# Editing a nanobody against a Geobacillus DUF4277 protein

A histidine flanked by leucines marked one side of the binding site on the target, a DUF4277 domain-containing protein from Geobacillus. A second helical stretch, rich in lysine and arginine, formed the other side. All structures and binding changes described here were computed, not measured in the laboratory.

Target sequence, possibly one domain of the protein: MNVQVKKVYRNDYLNIISALFKKLGLPQLIDHLVPVDPQCQTRVSDAVQAIIYNLFDGRQALVHVERWAQEIDLEKLVRPGLHPSWLNDDALARHLDRLYGADIHKVISTCLIHIYRKEGLS

Starting nanobody: QVQLVETGGGLVQPGGSLKLSCAASGSISSFNLMGWYRQAPGKQRELVATMNSAGIIVSEDSVKGRFTISRDNAKNTVYLQMNSLKPEDTAVYYCNALDLGDDPYDYWGQGTQVTVSS

The predicted pose of the binder on its target:
Amino acid sequence: MNVQVKKVYRNDYLNIISALFKKLGLPQLIDHLVPVDPQCQTRVSDAVQAIIYNLFDGRQALVHVERWAQEIDLEKLVRPGLHPSWLNDDALARHLDRLYGADIHKVISTCLIHIYRKEGLS
Amino acid sequence: QVQLVETGGGLVQPGGSLKLSCAASGSISSFNLMGWYRQAPGKQRELVATMNSAGIIVSEDSVKGRFTISRDNAKNTVYLQMNSLKPEDTAVYYCNALDLGDDPYDYWGQGTQVTVSS
Repeated sequence: MNVQVKKVYRNDYLNIISALFKKLGLPQLIDHLVPVDPQCQTRVSDAVQAIIYNLFDGRQALVHVERWAQEIDLEKLVRPGLHPSWLNDDALARHLDRLYGADIHKVISTCLIHIYRKEGLS
Repeated sequence: QVQLVETGGGLVQPGGSLKLSCAASGSISSFNLMGWYRQAPGKQRELVATMNSAGIIVSEDSVKGRFTISRDNAKNTVYLQMNSLKPEDTAVYYCNALDLGDDPYDYWGQGTQVTVSS
């Protein structure tokens, strides 16, 4: 069954990945480990999700992410109120710098152990 | 519903020590992080230290070596031992519990004041 094969297939794919990310609580976990100023329009988890979903969609992490974000349902995949223009190269770079500055090894380990424990116990 | 109760704040001289305690009442999943955030006047709330139930700790660089987080999983209680306190540590300290069970949810305490002043 191949209804709108490229677009529908893509969206279903990313929707499943997004649903798992959210069900595991990973956006909340990342943003608690690497908080940003509430006045900032984006959070570290917004950048992480955009990069991950872009990679699964077959695109490079930082190159053209803003343009890619205009072509997908960003609010559904990431969160309500998120505008694609806020995921420009400078914003992504700043969030990645925050992530590295926040003891990136421990942030990644915390996320991976959390995923392992939830998947291993179910 | 989970409620967080912080204790242990107060006034202390520079170089002094305090130990904060936070107990979670109610039902929280075993997939949780408990920790401490702080907010100084006119500043944004910032992470101090947090710890998952498996013992992985994330803490801010400015407190490493001075503050120690620990927890008692059986009591769902988290502690923050604060040593070598500096005036810049003055803030309201908030307990946080991030429940990462089937419905992720974020719980916050009312806060406890820590004042470091000579």

Residues were numbered sequentially along each chain, not by an antibody scheme. Each candidate was built from and compared with the parent, the best design up to that point.

## Leucine 98 to aspartate

In the nanobody's CDR3, Leu98 lay against the target's Gln28, Leu29 and His32. Changing it to aspartate was predicted to impair binding severely. No reliable complex emerged, probably because a shorter, charged side chain was costly to bury where leucine had made nonpolar contact.

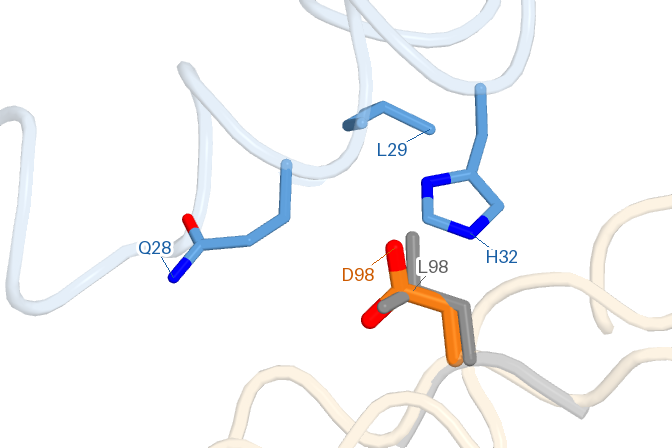
Leucine 98 to aspartate, overlaid on the parent's pose near target Gln28, Leu29 and His32, with the old side chain gray, the new one orange and target residues blue. Here and below, any dashes link polar atoms that lie close in one sampled model; a bond that most other predictions lack is treated as absent in the text.

## Glycine 101 to valine

The backbone of Gly101, in CDR3, formed a hydrogen bond with target Lys118. The calculation strongly disfavored valine here and left the pose uncertain. Valine branches close to the backbone and may have restricted the loop shape needed for that bond.

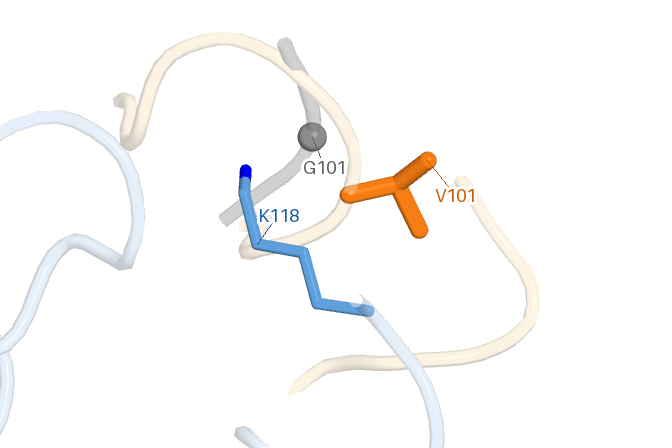
Glycine 101 to valine, beside target Lys118.

## Threonine 50 to methionine, valine 58 to methionine and aspartate 106 to serine

In CDR2, Thr50 grazed target Leu33, and Val58 rested on that leucine and on target Lys106. CDR3's Asp106 lay against target His32 and hydrogen-bonded to it. Together the edits were predicted to impair binding greatly, and gave no dependable pose. Crowding by the methionines and loss of the carboxylate were both plausible causes.

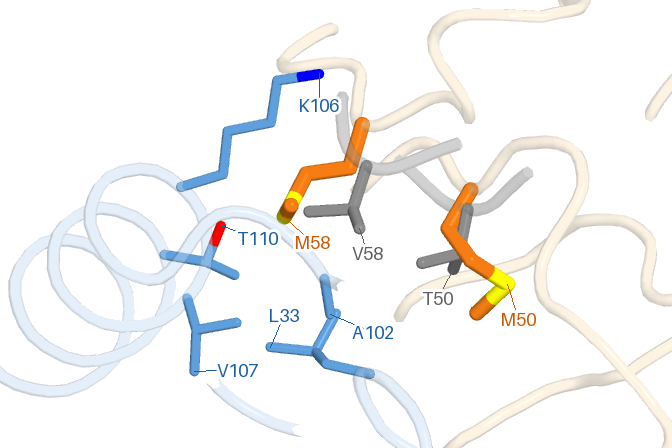
Valine 58 to methionine and threonine 50 to methionine, near target Leu33, Lys106 and Thr110.

## Leucine 98 to tryptophan

This edit placed a large aromatic ring where Leu98 met target Gln28, Leu29 and His32. It was heavily disfavored by the calculation, which could not place the nanobody with confidence. Hydrophobicity alone seemed insufficient, and the ring was probably too bulky for the space.

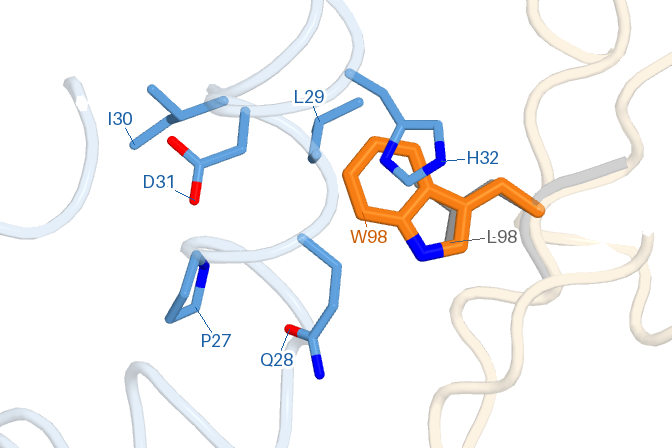
Leucine 98 to tryptophan, overlaid on the parent's pose near target Gln28, Leu29 and His32.

## Serine 30 to threonine, phenylalanine 31 to histidine and leucine 33 to histidine

Within CDR1, the backbone of Ser30 hydrogen-bonded to target Arg117, Phe31 covered target Arg117, Lys118 and Leu121, and Leu33 touched target Leu29. The three edits were predicted to impair binding. The pose was unresolved; exchanging two hydrophobic side chains for polar histidines may have weakened the packing, although no edit was tested alone.

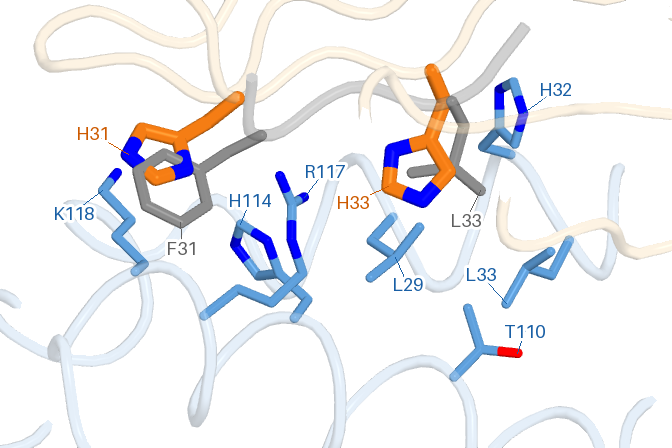
Phenylalanine 31 to histidine and leucine 33 to histidine, near target Leu29, Arg117 and Lys118.

## Serine 53 to glutamate

Ser53, in CDR2, made a hydrogen bond to target Arg117. Glutamate was predicted to improve binding, and this candidate became the parent. Glu53 lay along the arginine and formed a salt bridge with it. The longer reach and complementary charge apparently outweighed the loss of the nanobody's Ser30 backbone bond to the same residue.

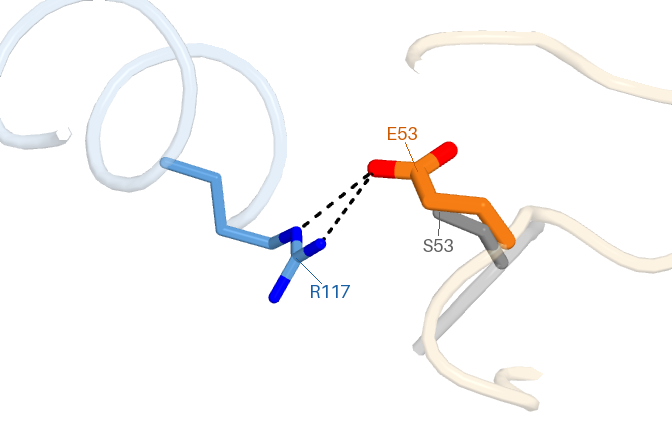
Serine 53 to glutamate, beside target Arg117.

## Leucine 100 to alanine

CDR3's Leu100 contacted target Gly25, Leu29 and His114, while its backbone bonded to target Lys118. Shortening it to alanine was predicted to impair binding sharply. No trustworthy pose remained, suggesting that a methyl group could not replace a side chain spanning both sides of the site.

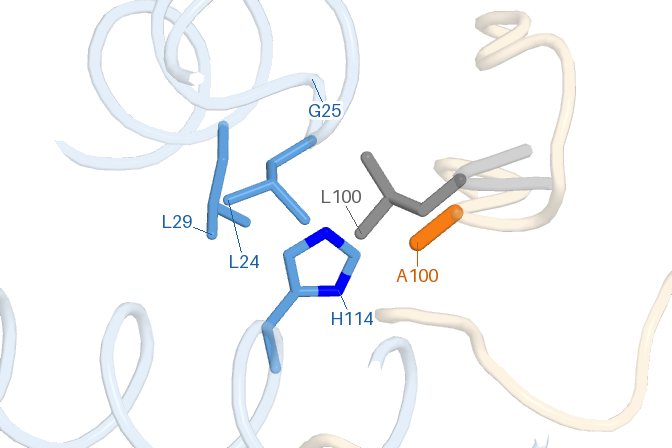
Leucine 100 to alanine, near target Gly25, Leu29 and His114.

## Alanine 54 to glycine, glycine 101 to histidine and aspartate 106 to serine

Ala54 in CDR2 touched target Arg117, while in CDR3 Gly101 bonded to target Lys118 and Asp106 to target His32. The calculation strongly disfavored the combination and found no reliable arrangement. Serine 106 had now appeared in two impaired candidates, which raised suspicion of it without isolating its effect.

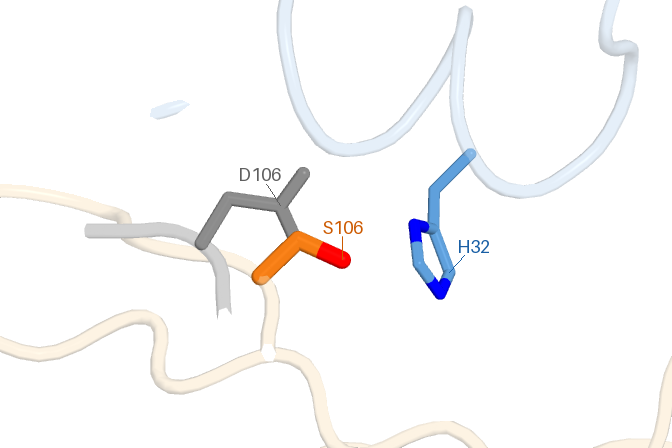
Aspartate 106 to serine, beside target His32.

## Alanine 54 to valine

This edit enlarged the small CDR2 side chain resting on target Arg117. It was favored by the calculation and carried forward alongside Glu53. Val54 kept the arginine contact, the nanobody's Leu33 reached target Leu33, and its Ile56 reached target Ser109. Around target His32, a hydrogen bond from the nanobody's Asn96 and the packing of its Asp106 were lost. The added nonpolar bulk may have settled the nanobody into a better overall fit.

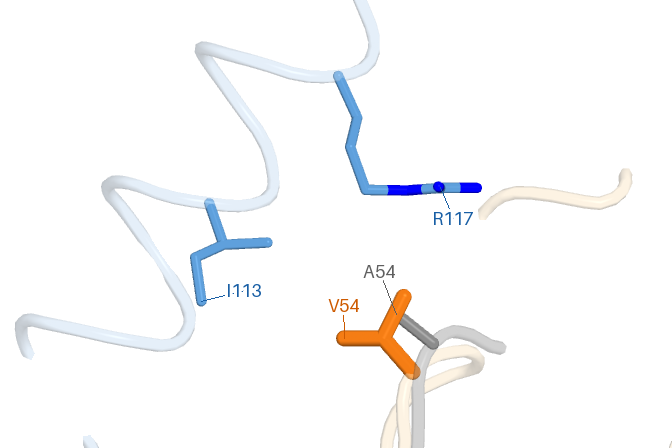
Alanine 54 to valine, near target Ile113 and Arg117.

## Glutamate 53 to isoleucine

The nanobody's Glu53 held target Arg117 through both packing and a salt bridge. Isoleucine was predicted to impair binding. It only brushed the arginine, and although the nanobody's Ser30 regained its backbone bond there, its Leu33, Val54 and Ile57 each lost a contact. Charge pairing, rather than side-chain bulk, thus seemed to explain the value of glutamate.

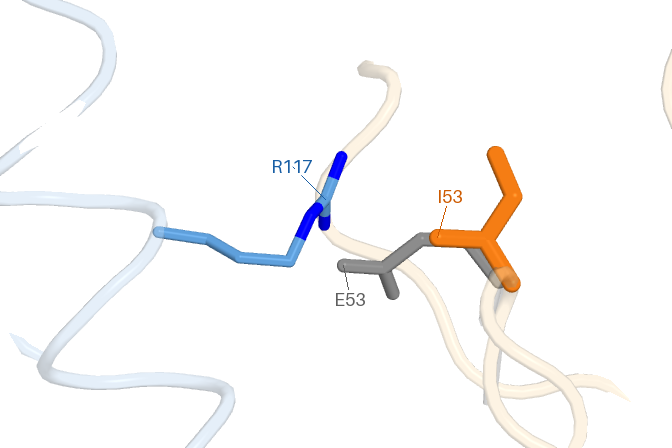
Glutamate 53 to isoleucine, beside target Arg117.

## Leucine 98 to valine, glycine 101 to serine and aspartate 106 to asparagine

These CDR3 edits altered Leu98 on target Gln28, Leu29 and His32, Gly101 at target Lys118, and Asp106 at target His32. The calculation disfavored them by a wide margin. The pose shifted: Val98 touched only the histidine, Ser101 scarcely reached the lysine, and Asn106 bonded to the backbone of target Gln28 instead. The nanobody's Leu33 and Tyr37 gained contacts with the histidine, but its Phe31 left target Arg117 and Lys118. Even conservative edits, in combination, appeared able to unseat the loop.

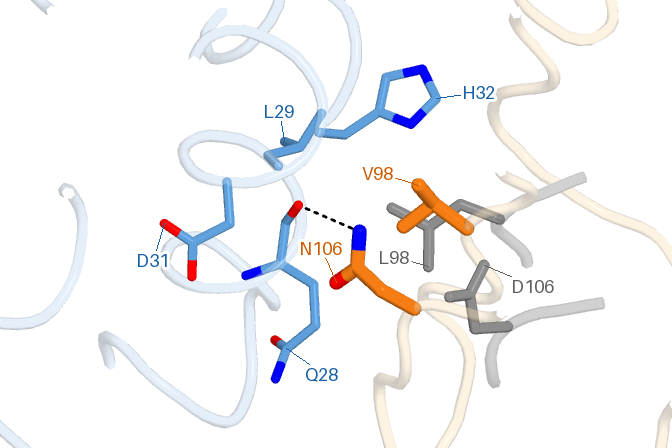
Leucine 98 to valine and aspartate 106 to asparagine, near target Gln28, Leu29 and His32.

## Glutamate 53 to proline, valine 58 to isoleucine and proline 104 to aspartate

In CDR2, Glu53 paired with target Arg117 and Val58 contacted target Leu33 and Lys106; CDR3's Pro104 sat on target Gly25. This candidate was predicted to impair binding greatly and had no well-defined pose. Proline could not preserve the salt bridge and may have distorted CDR2, but the other edits could also have contributed.

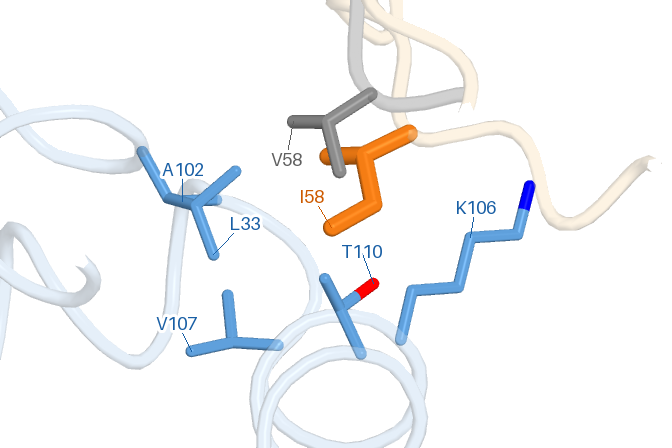
Valine 58 to isoleucine, near target Leu33, Lys106 and Val107.

## Asparagine 32 to threonine, glycine 101 to glutamate and proline 104 to valine

Asn32 in CDR1 had no stable target contact. In CDR3, Gly101 bonded to target Lys118 and Pro104 touched target Gly25. The set was predicted to improve binding, and all three edits entered the parent.

Thr32 now met target His114, Val104 met target Gln28, and Glu101 retained the backbone bond, showing that glycine was not required in this context. The nanobody's Val54 moved from target Arg117 to Ile113, its Ile56 gained target Lys106, and its Phe31 lost target Arg117 and Lys118. New packing and an acid near a basic surface may both have helped, but no single edit could be credited.

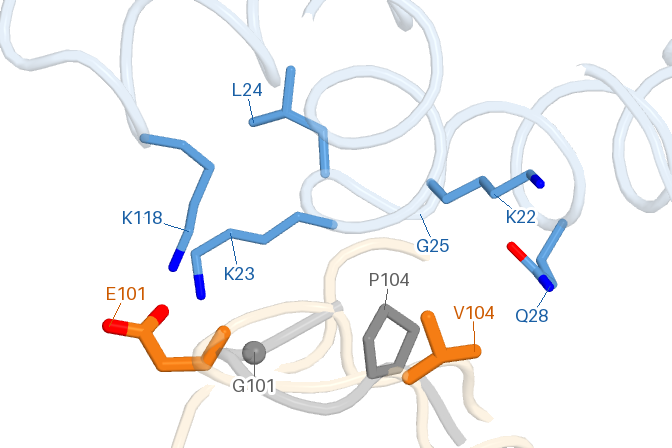
Proline 104 to valine and glycine 101 to glutamate, near target Gly25, Gln28 and Lys118.

## Aspartate 106 to tryptophan

The nanobody's Asp106 still hydrogen-bonded to target His32. Tryptophan was strongly disfavored by the calculation, and the complex could no longer be modelled confidently. The ring probably crowded the site while removing a compact hydrogen-bond acceptor.

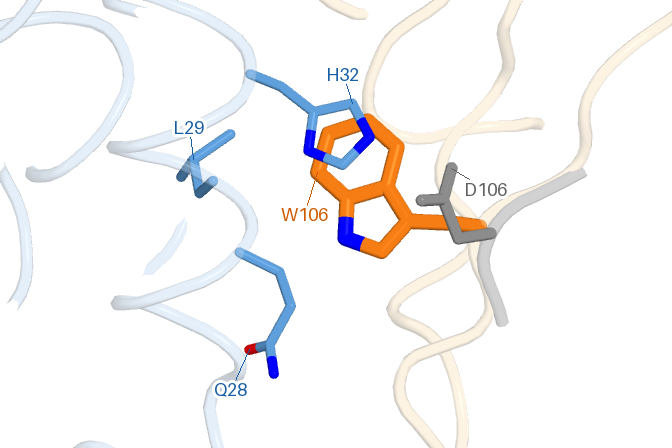
Aspartate 106 to tryptophan, overlaid on the parent's pose near target Gln28, Leu29 and His32.

## Aspartate 102 to glutamate

Asp102, in CDR3, lay just within reach of target Lys23 and Lys118. Lengthening it left predicted binding essentially unchanged, so the parent was retained. Glu102 only skimmed the latter lysine, consistent with a peripheral position where either acid served.

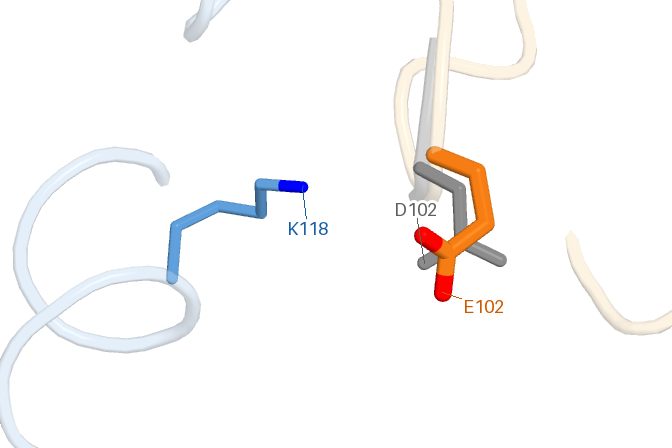
Aspartate 102 to glutamate, beside target Lys118.

## Leucine 98 to phenylalanine, leucine 100 to serine and aspartate 106 to glutamate

In CDR3, Leu98 contacted target Gln28, Leu29 and His32, Leu100 contacted target Gly25, Leu29 and His114, and Asp106 bonded to the first of those histidines. Replacing all three was predicted to impair binding severely, with no credible pose. Their effects could not be separated, though a ring at 98 and a small residue at 100 both echoed earlier disfavored single edits.

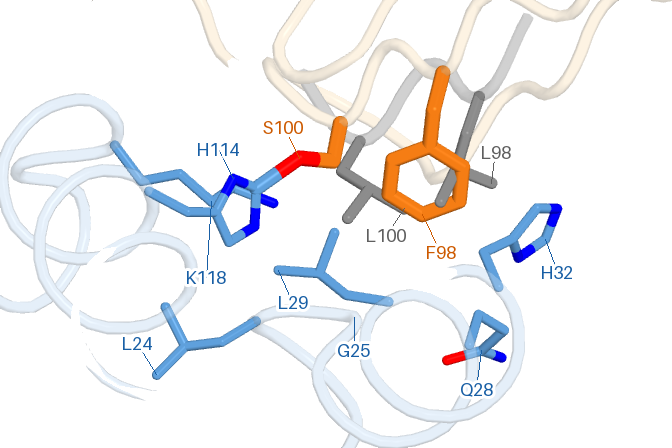
Leucine 100 to serine and leucine 98 to phenylalanine, near target Leu29, His32 and His114.

## The final design and the preferences of the site

The best design carried Thr32, Glu53, Val54, Glu101 and Val104. It was strongly favored over the starting nanobody by the calculation, and its interface was modelled with confidence.

Final sequence: QVQLVETGGGLVQPGGSLKLSCAASGSISSFTLMGWYRQAPGKQRELVATMNEVGIIVSEDSVKGRFTISRDNAKNTVYLQMNSLKPEDTAVYYCNALDLEDDVYDYWGQGTQVTVSS

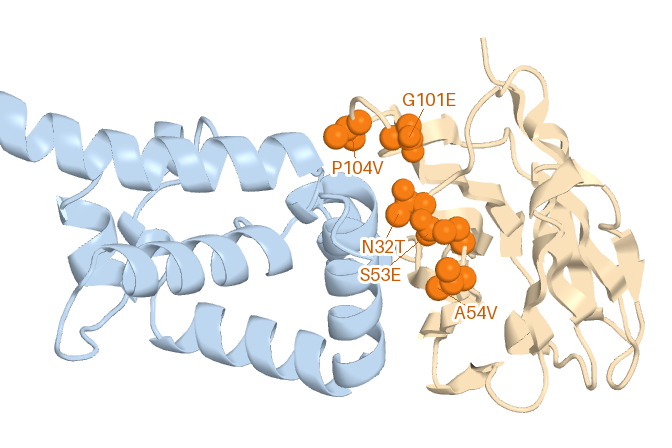
The final complex, with the target pale blue, the nanobody pale orange and side chains differing from the start as orange spheres.

The predictions favored a CDR3 with leucines at 98 and 100 around target Leu29, and aspartate at 106 bonded to target His32. In CDR2 they favored glutamate at 53 opposite target Arg117 and a modest hydrophobic side chain, valine, at 54. Thr32, Glu101 and Val104 were favored as a group, while position 102 accepted either acid. The nanobody's Leu33, Ile56 and Val58 supplied further packing, and its framework added Tyr37 at target His32 and a salt bridge from Lys64 to target Asp103, though none of these was tested alone.

The changes to avoid, according to the calculation, were an acid or a bulky ring at 98, truncation at 100, valine at 101, tryptophan at 106 and loss of the charge at 53. Overall, the predictions favored closely fitted aliphatic side chains on the target's nonpolar patches, with acids placed to meet its histidine and arginine.